Interviewer: The target is cytochrome c-554 from Methylosinus trichosporium: AGDPAAGEKVFNKCKACHQVGETAKNAVAPELNGIDGRKSASAEGYNYSEPFKALGITWDEAQFKEFIKNPKAKVPGTKMIFPGLSSENDQANVWAYLSQFGADGKKK

The starting antibody Fv is: VH: QVQLVQSGAEVKKPGASVKVSCKASGYTFIRFLMNWVRQAPGQGLEWMGWINPGSGVTDYAQKVQGRVTMTADTSTSTAYMDLRSLRSDDTAVYYCARGLYSGDRLSDPVWGQGTTVTVSS VL: DIVMTQTPLSLSVTPGQPASISCKSSQSLLESNRDDYLYWYLQKPGQPPQLLIYEVSERASGVPDRFSGSGSGTDFTLKISRVEAEDVGIYYCMQEDFPLWTFGQGTKVEIK

Here is the predicted structure of the unmutated complex.
């Protein structure tokens, strides 16, 4: 199981575009509150690309790790400019961090 | 029509500060990072950093770290670059630039017209 | 940090002849599962840079097909099949290692 504190440090790589927490907003990219169990492309008010809309999954740790390892393999045609996280520890840690947040941005 | 319109030319003395503005129109301001790039006379392009206008998060090039502050005002769709403790080698044209990518979408890049900052005694 | 090295730094071309500009990265852009985020810009005299090529070989909107990009890993090339007077300016490669932008030092193209 991942370490949320280590995951927060890994999440610094994502903060250019993404936010979590009670004040999180959609901006460059969608906010990630409640990601564990959230349907793909479902952040309210965010206009996802057609490839992302077509993905049709529910996020869990396995789906997230597959995505963040190689976003273009998981979502062909995505223009998300991120090279991926190759470290399995980093993948697990950032998931542990993100999964703490409910849909309202509060930590579980 | 997407545009980035920058503030006018500045002449400064060493040790002073300059604040360059970049007003965005024709697109949703918070959906893109805003980059700043400068070009000294007869020299190439040098990236200075970026700001996420929606969150205020920034990252600066090492060469200007400690002397630069980038901010954004979402109510006016305007980004700012404030460079302090100016030196003669800060003489350059300063550009704001919106990149190609926004989240999972591709869009045309846009550059401001440039702002000439001259630092001389 | 990545350094992008362009050659030549200056190029004088007879109109209608081809031109080729090389861009070398100090690190492979194919590390891990990365796509190559390699761009070519043209800066005409007195203007801001304008995008020619993104993702190594994709022409930006409105860019004539006489411009082509190729390469992978550390070696990238911009080719102009037939240089025209409007192509005068300084050409830059740029690598985006999100969110960082790294420019080459530029190649000045002139008509002789």
């Amino acid at each position: 199981a991942g370490d949320p504190a280590a995951g927060e440090k890994v999440f610094n790589k994502c903060k250019a575009c993404h936010q979590v927490g009670e004040t999180a907003k959609n901006a460059v990219a969608p906010e990630l509150n409640g990601i564990d169990g959230r349907k793909s492309a479902s952040a309210e008010g965010y206009n996802y690309s057609e490839p992302f809309k077509a993905l049709g999954i529910t996020w869990d740790e396995a789906q997230f790790k597959e995505f963040i390892k190689n976003p273009k393999a998981k979502v062909p045609g995505t223009k998300m400019i991120f090279p991926g996280l190759s470290s399995e520890n980093d993948q697990a840690n950032v998931w542990a961090y993100l999964s703490q947040f409910g849909a309202d941005g509060k930590k579980k | 029509q997407v545009q980035l319109v920058q503030s006018g030319a500045e002449v400064k003395k060493p040790g002073a500060s300059v604040k360059v503005s970049c007003k965005a129109s024709g697109y949703t301001f918070i959906r893109f990072l805003m980059n700043w790039v400068r070009q000294a006379p007869g020299q190439g392009l040098e990236w200075m950093g970026w700001i996420n206008p929606g969150s205020g998060v920034t990252d600066y090039a090492q060469k200007v770290q400690g002397r630069v502050t980038m901010t954004a005002d979402t109510s006016t769709s305007t980004a700012y670059m404030d460079l302090r403790s100016l030196r003669s080698d800060d003489t350059a044209v300063y550009y704001c630039a919106r990149g190609l990518y926004s989240g999972d979408r591709l869009s045309d890049p846009v550059w401001g017209q440039g702002t000439t900052v001259t630092v001389s005694s | 940090d990545i350094v992008m090295t362009q050659t030549p730094l200056s190029l004088s071309v007879t109109p209608g002849q081809p031109a080729s500009i090389s861009c070398k990265s100090s690190q492979s852009l194919l590390e891990s599962n990365r796509d190559d985020y390699l761009y070519w810009y043209l800066q005409k005299p007195g203007q801001p840079p304008q995008l020619l090529i993104y993702e190594v070989s994709e022409r930006a909107s409105g860019v004539p097909d006489r411009f082509s990009g190729s390469g992978s890993g550390t070696d990238f090339t911009l080719k102009i099949s037939r240089v025209e007077a409007e192509d005068v300016g300084i050409y830059y490669c740029m690598q985006e290692d999100f969110p960082l932008w790294t420019f080459g030092q530029g190649t000045k193209v002139e008509i002789k």

Designer: All structures and outcomes here come from computation, not from experiment.

Interviewer: Numbering each chain sequentially, the first step is heavy R31W with light P99F. The start has no reliable pose, so the old contacts are unknown. Is weaker binding predicted?

Designer: No, better binding is predicted, and this becomes the reference. Light F99 rests against target A16, C17 and I81, while heavy W31 grazes target A27 and V28. Added nonpolar surface may help seat the binder, though neither change can take sole credit.

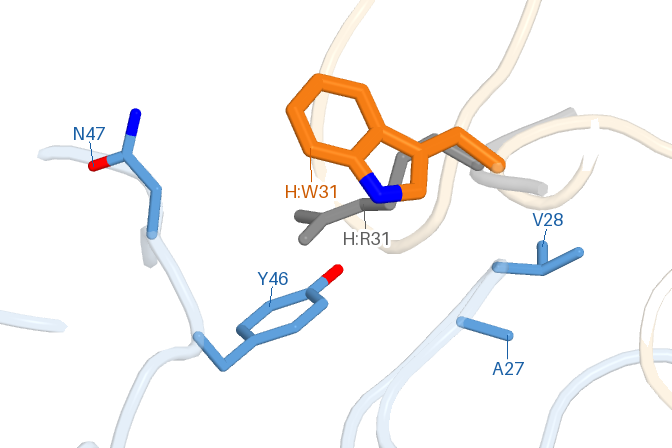
Heavy R31W near target A27, V28, Y46 and N47, with the old side chain gray, the new one orange and target residues blue. Dashes in these pictures mark polar contacts in a single prediction; a bond that most other predictions lack is treated as absent in the text.

Interviewer: Next come heavy R105Q and light Y37W. The arginine meets target S49 and hydrogen-bonds to N47's backbone; the tyrosine covers target I81 through P83 and bonds to F82's backbone. Is predicted binding up, down or flat?

Designer: Up, and both are kept. Heavy Q105 preserves the arginine's contacts, suggesting they need no positive charge. Light W37 lies against target K72, M80 and I81. Either change could supply the gain.

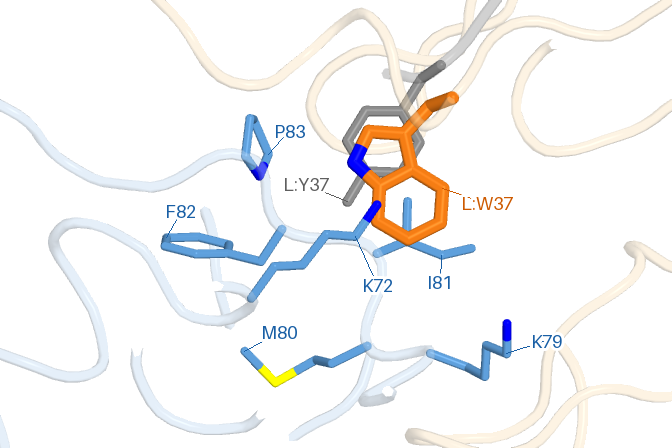
Light Y37W beside target K72 and K79 through P83.

Interviewer: What do heavy D104W and light D97V do to predicted affinity? Heavy D104 hydrogen-bonds to target S49 and K79's backbone and touches M80; light D97 just brushes target P83.

Designer: They lower it sharply, leaving no reliable pose, so the reference stands. I suspect bulky tryptophan cannot fit the heavy aspartate's polar niche, although the valine may contribute.

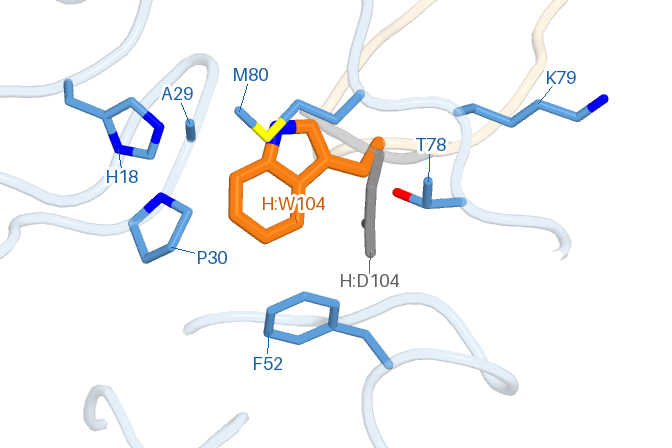
Heavy D104W among target H18, F52, T78, K79 and M80.

Interviewer: Heavy S107G and light E31Y replace residues with no lasting target contact. Do they give better predicted affinity than the reference?

Designer: No, poorer, and both are dropped. Light Y31 reaches target S86, and the heavy chain gains contacts with target V28 and T78, while light N33 leaves target P83. These shifts don't clearly explain the decline.

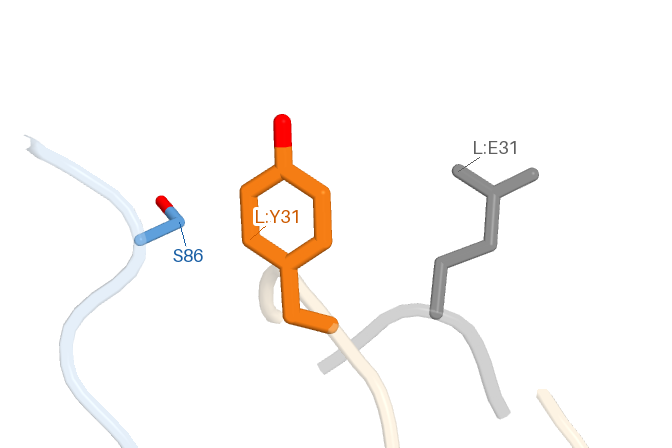
Light E31Y beside target S86.

Interviewer: Now light E31Y comes with light D36S, which replaces an aspartate salt-bridged to target K72. Is weaker binding expected?

Designer: No, comparable binding is expected, and the reference stays. Light Y31 meets target P83, light S36 loses touch with the target, and light S32 gains hydrogen bonds to target K69 and N70. The gains may offset the missing bridge.

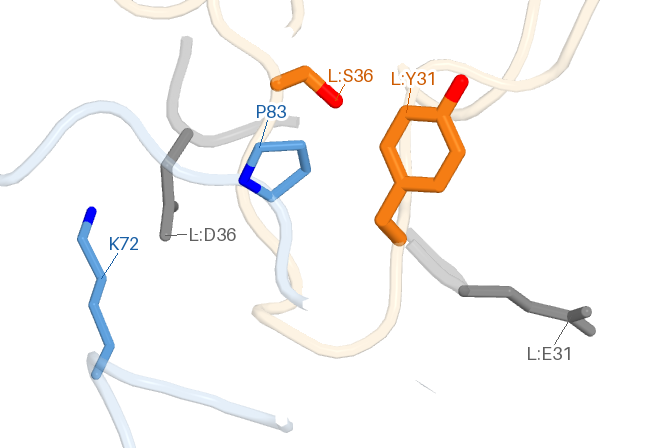
Light D36S and E31Y with target K72 and P83.

Interviewer: Take the reversions heavy W31R and light W37Y. The heavy tryptophan touches target A27, the light one target K72, M80 and I81. Up, down or flat?

Designer: Flat, by prediction, so both tryptophans remain. Heavy R31 leans on target Y46, while light Y37 covers target I81 through P83 and bonds to the M80 and F82 backbones. Both positions seem to accept another large side chain here.

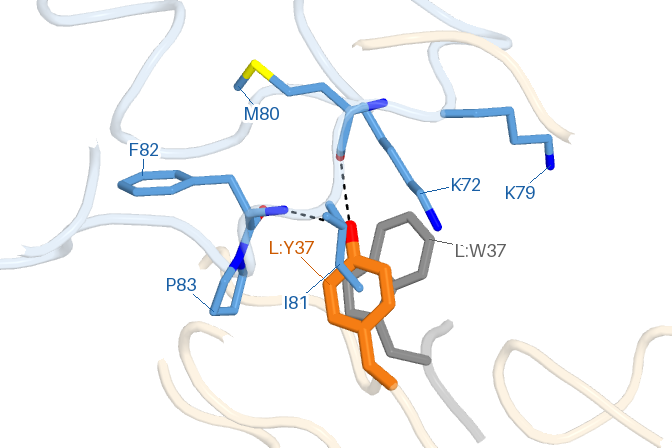
Light W37Y beside target K72 and K79 through P83.

Interviewer: Heavy F32Y now joins light E31Y and D36S. Heavy F32 only skims target V28. What happens to modelled affinity?

Designer: Nothing meaningful, and none is kept. Heavy Y32 still skims target V28, light Y31 meets target P83, and light S36 gives up the bridge to target K72. The light pair was also neutral alone, so the added hydroxyl appears to matter little.

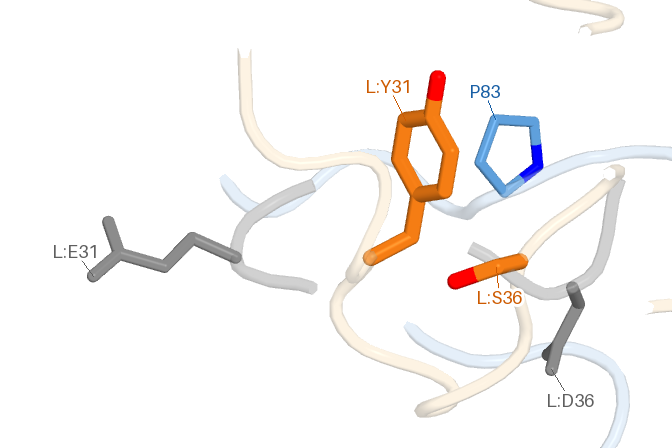
Light D36S and E31Y near target P83, with the old binder laid onto the new pose.

Interviewer: Do heavy Q105K and light E96Y improve predicted affinity? The glutamine contacts target N47 and S49, and the glutamate target I81.

Designer: No, it is about equal, so the reference holds. Heavy K105 keeps the bond to target N47's backbone and lies along N47 through S49; light Y96 still touches target I81. Lysine, like glutamine, is a flexible hydrogen-bond donor, which may explain the tolerance.

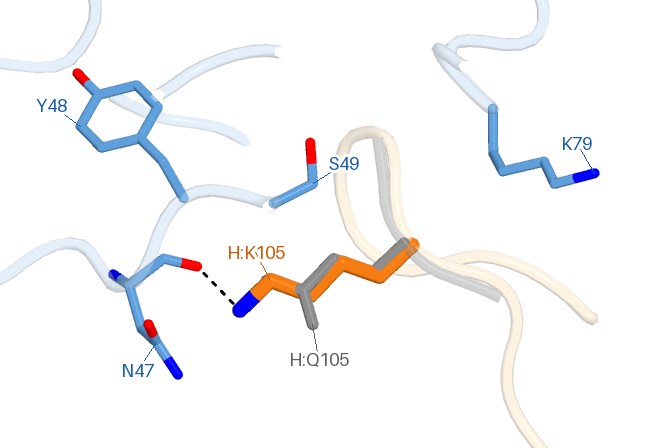
Heavy Q105K beside target N47, Y48, S49 and K79.

Interviewer: Heavy Q105F replaces that same glutamine, and light F98M replaces a ring against target K13, F82 and P83. Is this variant predicted to bind less well than the reference?

Designer: Yes, slightly weaker binding is predicted, and neither change stays. Light M98 keeps the same partners. Heavy F105 only grazes target Y46, N47 and K79, and heavy D104 loses contacts with target K79 and M80. Phenylalanine's side chain cannot donate a hydrogen bond, which is a plausible cost.

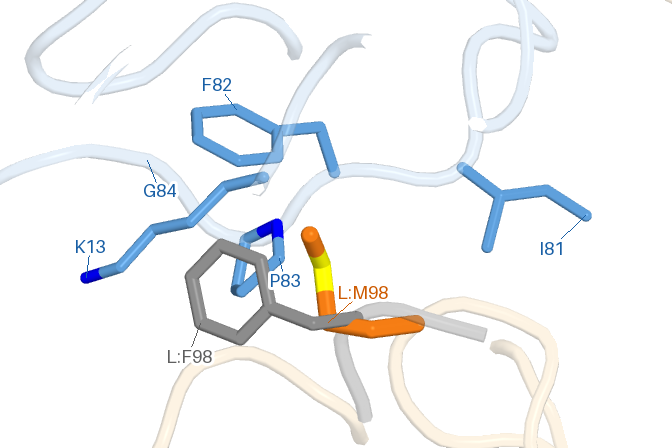
Light F98M near target K13 and I81 through G84.

Interviewer: Heavy S107G and light E31Y return with light A60D. None of the old residues holds a target contact. Which way does predicted binding go?

Designer: Down, so the reference is unchanged. Of the three, only light Y31 touches the target, at P83. Light N33 loses contacts with target N70 and P83, and light D36 sits less closely against target K72, which may hurt. Light D60 does not rescue the pair.

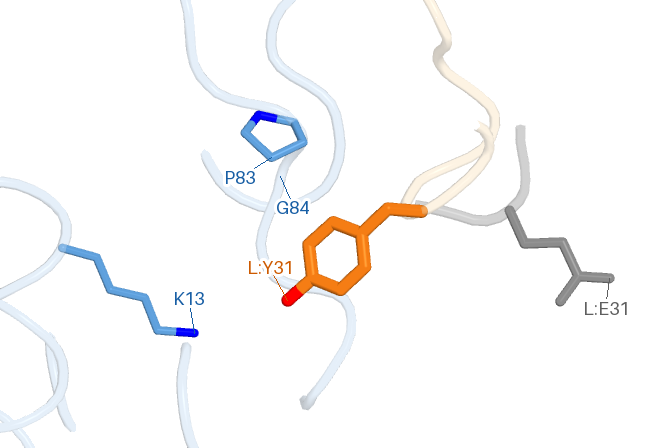
Light E31Y near target K13, P83 and G84, with the old binder laid onto the new pose.

Interviewer: What do heavy F29I, heavy F32Y and light E31Y do to computed affinity? Of the old residues, only heavy F32 even brushes the target, at V28.

Designer: They raise it, making a new reference. Light Y31 takes over target P83 from light N33. Heavy I29 makes no contact and heavy Y32 still brushes target V28, but neighbouring heavy W31 gains target N26 and Y46. The heavy loop may settle better, though those gains also appeared in the previous step, so they cannot be the whole explanation.

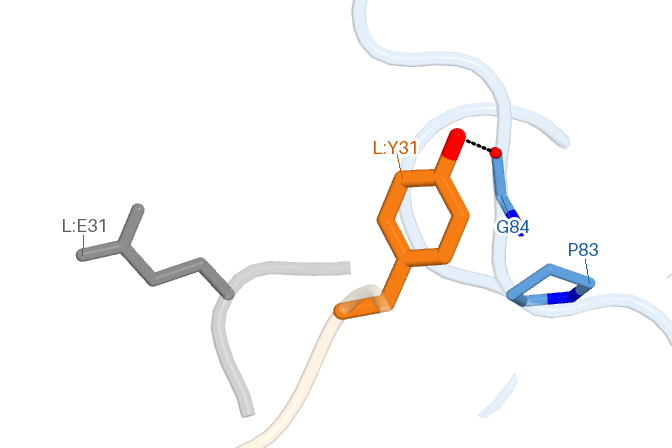
Light E31Y beside target P83 and G84.

Interviewer: Next are light D36S and A60D. The aspartate bridges to target K72, while the alanine has no steady partner. Is predicted affinity better?

Designer: Yes, slightly, and both carry forward. Neither new residue contacts the target, but light D35 takes up the salt bridge to target K72, and light S32 gains a bond to target N70. Apparently a neighbouring acid can satisfy that lysine.

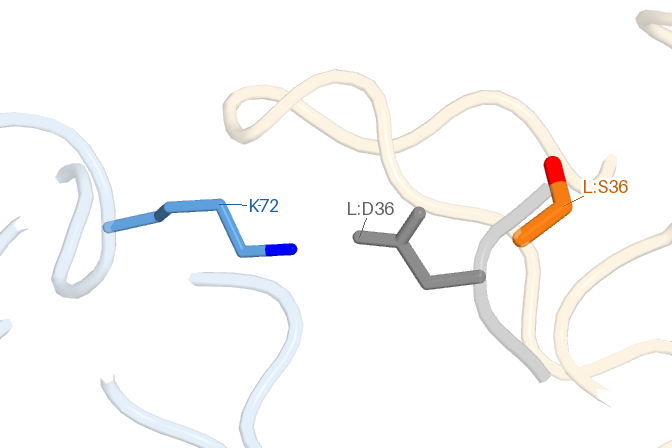
Light D36S beside target K72.

Interviewer: Consider heavy Y101Q with light N33G. The tyrosine lies against target K79 and I81; the asparagine skims target N70, K72, F82 and P83. Is binding expected to weaken?

Designer: Yes, weaker binding is expected, and both are dropped. Heavy Q101 touches target M80 and I81 and bonds to the latter's backbone, while light G33 skims target N70 and P83. However, light E55 loses its bridge to target K79, and light F99 leaves target I81. The tyrosine ring may organise this patch, though glycine could also loosen the light loop.

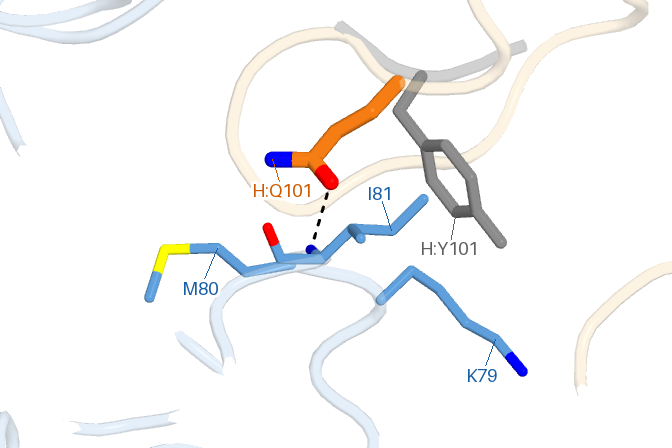
Heavy Y101Q beside target K79, M80 and I81.

Interviewer: Now heavy S107G pairs with light W37Y. The serine has no steady contact, and the tryptophan currently covers target I81 through P83. Up, down or flat?

Designer: Predicted binding is flat, and the reference stays. Heavy G107 makes no contact, while light Y37 covers the same stretch and adds a bond to target F82's backbone. Either aromatic ring seems to serve.

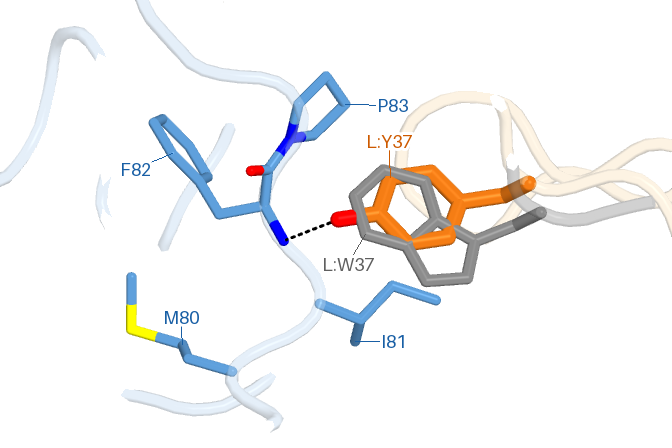
Light W37Y beside target M80 through P83.

Interviewer: What do heavy I29F and W31R do to predicted affinity? The isoleucine has no target partner, and the tryptophan spans target N26, A27 and Y46.

Designer: They lower it, so neither is kept. Heavy F29 makes no contact, and heavy R31 bonds to target Y46 and A27's backbone. Elsewhere, contacts with target K15, A16 and K69 are lost. Arginine was tolerated earlier, so the cost may come from heavy F29 or the altered surroundings.

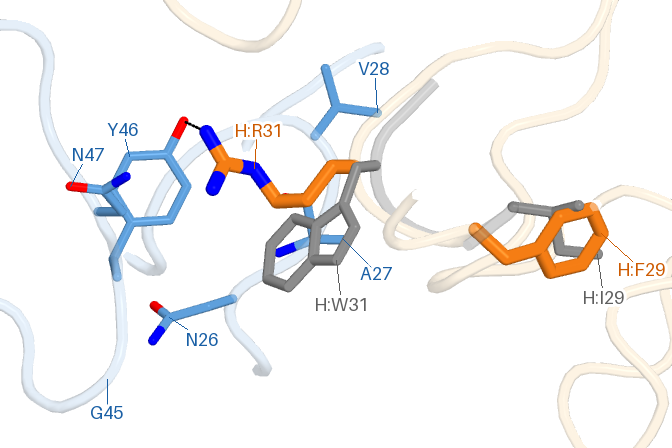
Heavy W31R and I29F near target N26 through V28 and G45 through N47.

Interviewer: Heavy S107G now comes with heavy D108E. Neither old residue steadily touches the target. Does modelled affinity beat the reference?

Designer: Yes, it is better, and this becomes the reference. Neither new residue contacts the target, but heavy D104 gains a hydrogen bond to target T78. An effect on loop shape is possible. That bond also appeared in designs that did not improve, so the contacts leave the gain unexplained.

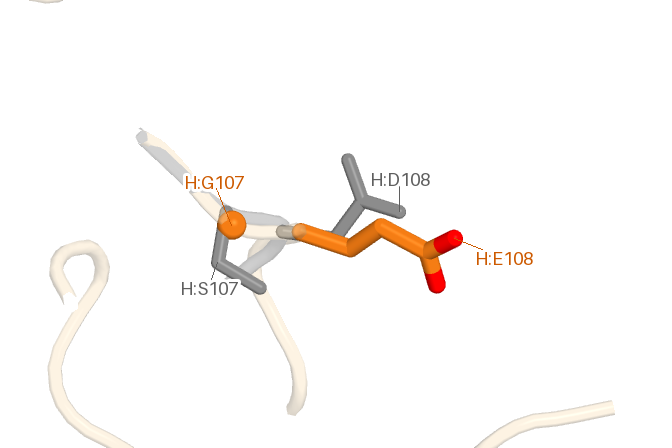
Heavy S107G and D108E, with no target residue close enough to be drawn.

Interviewer: Take heavy I30L and W31E. The isoleucine shares a backbone hydrogen bond with target V28, and the tryptophan covers target N26, A27 and Y46. Is this variant expected to bind less well?

Designer: Yes, far weaker binding is predicted, and both are discarded. Heavy L30 keeps the backbone bond, but heavy E31 merely grazes target A27 and V28. Trading a broad ring for a smaller acid probably sacrifices useful packing, although the leucine may share the blame.

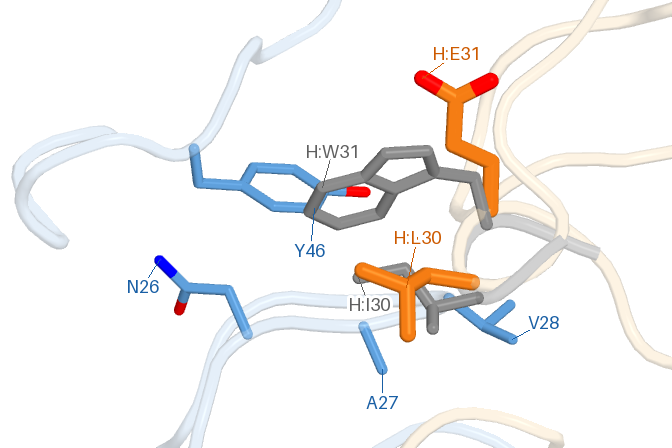
Heavy W31E and I30L near target N26, A27, V28 and Y46.

Interviewer: Which design comes out best overall?

Designer: The one carrying heavy F29I, R31W, F32Y, R105Q, S107G and D108E, with light E31Y, D36S, Y37W, A60D and P99F. It is predicted to bind far better than the start, with moderate confidence in its interface.

Its sequence is: VH: QVQLVQSGAEVKKPGASVKVSCKASGYTIIWYLMNWVRQAPGQGLEWMGWINPGSGVTDYAQKVQGRVTMTADTSTSTAYMDLRSLRSDDTAVYYCARGLYSGDQLGEPVWGQGTTVTVSS VL: DIVMTQTPLSLSVTPGQPASISCKSSQSLLYSNRDSWLYWYLQKPGQPPQLLIYEVSERDSGVPDRFSGSGSGTDFTLKISRVEAEDVGIYYCMQEDFFLWTFGQGTKVEIK

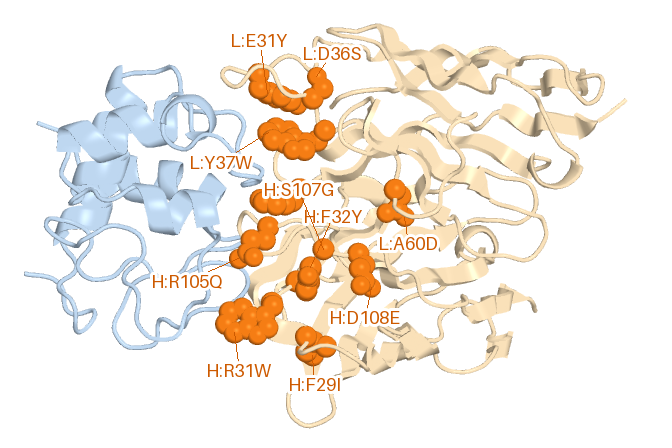
The whole final complex, with the target pale blue, the binder pale orange and side chains that differ from the start as orange spheres.

Interviewer: So what does this target want from a binder?

Designer: The predictions favor aromatic cover over target I81 through P83, supplied by light Y31, W37, F98 and F99 and heavy Y101, with light F99 also reaching target A16 and C17. Tyrosine appears to serve equally at light 37. They also favor a large side chain, such as tryptophan, at heavy 31 against target N26, A27 and Y46.

Among polar contacts, they favor a small hydrogen-bonding aspartate at heavy 104 for target S49 and T78, and a flexible donor, glutamine or lysine, at heavy 105 for target N47's backbone. Acids at light 35 and 55 pair with target K72 and K79, while the backbones of heavy I30 and G103 hold target V28.

Because changes came in groups, the warnings are inferences: avoid great bulk at heavy 104, an acid at heavy 31, loss of the ring at heavy 101 and, more mildly, loss of the donor at heavy 105. Judge positions that never touch the target, such as heavy 107, together with their neighbours.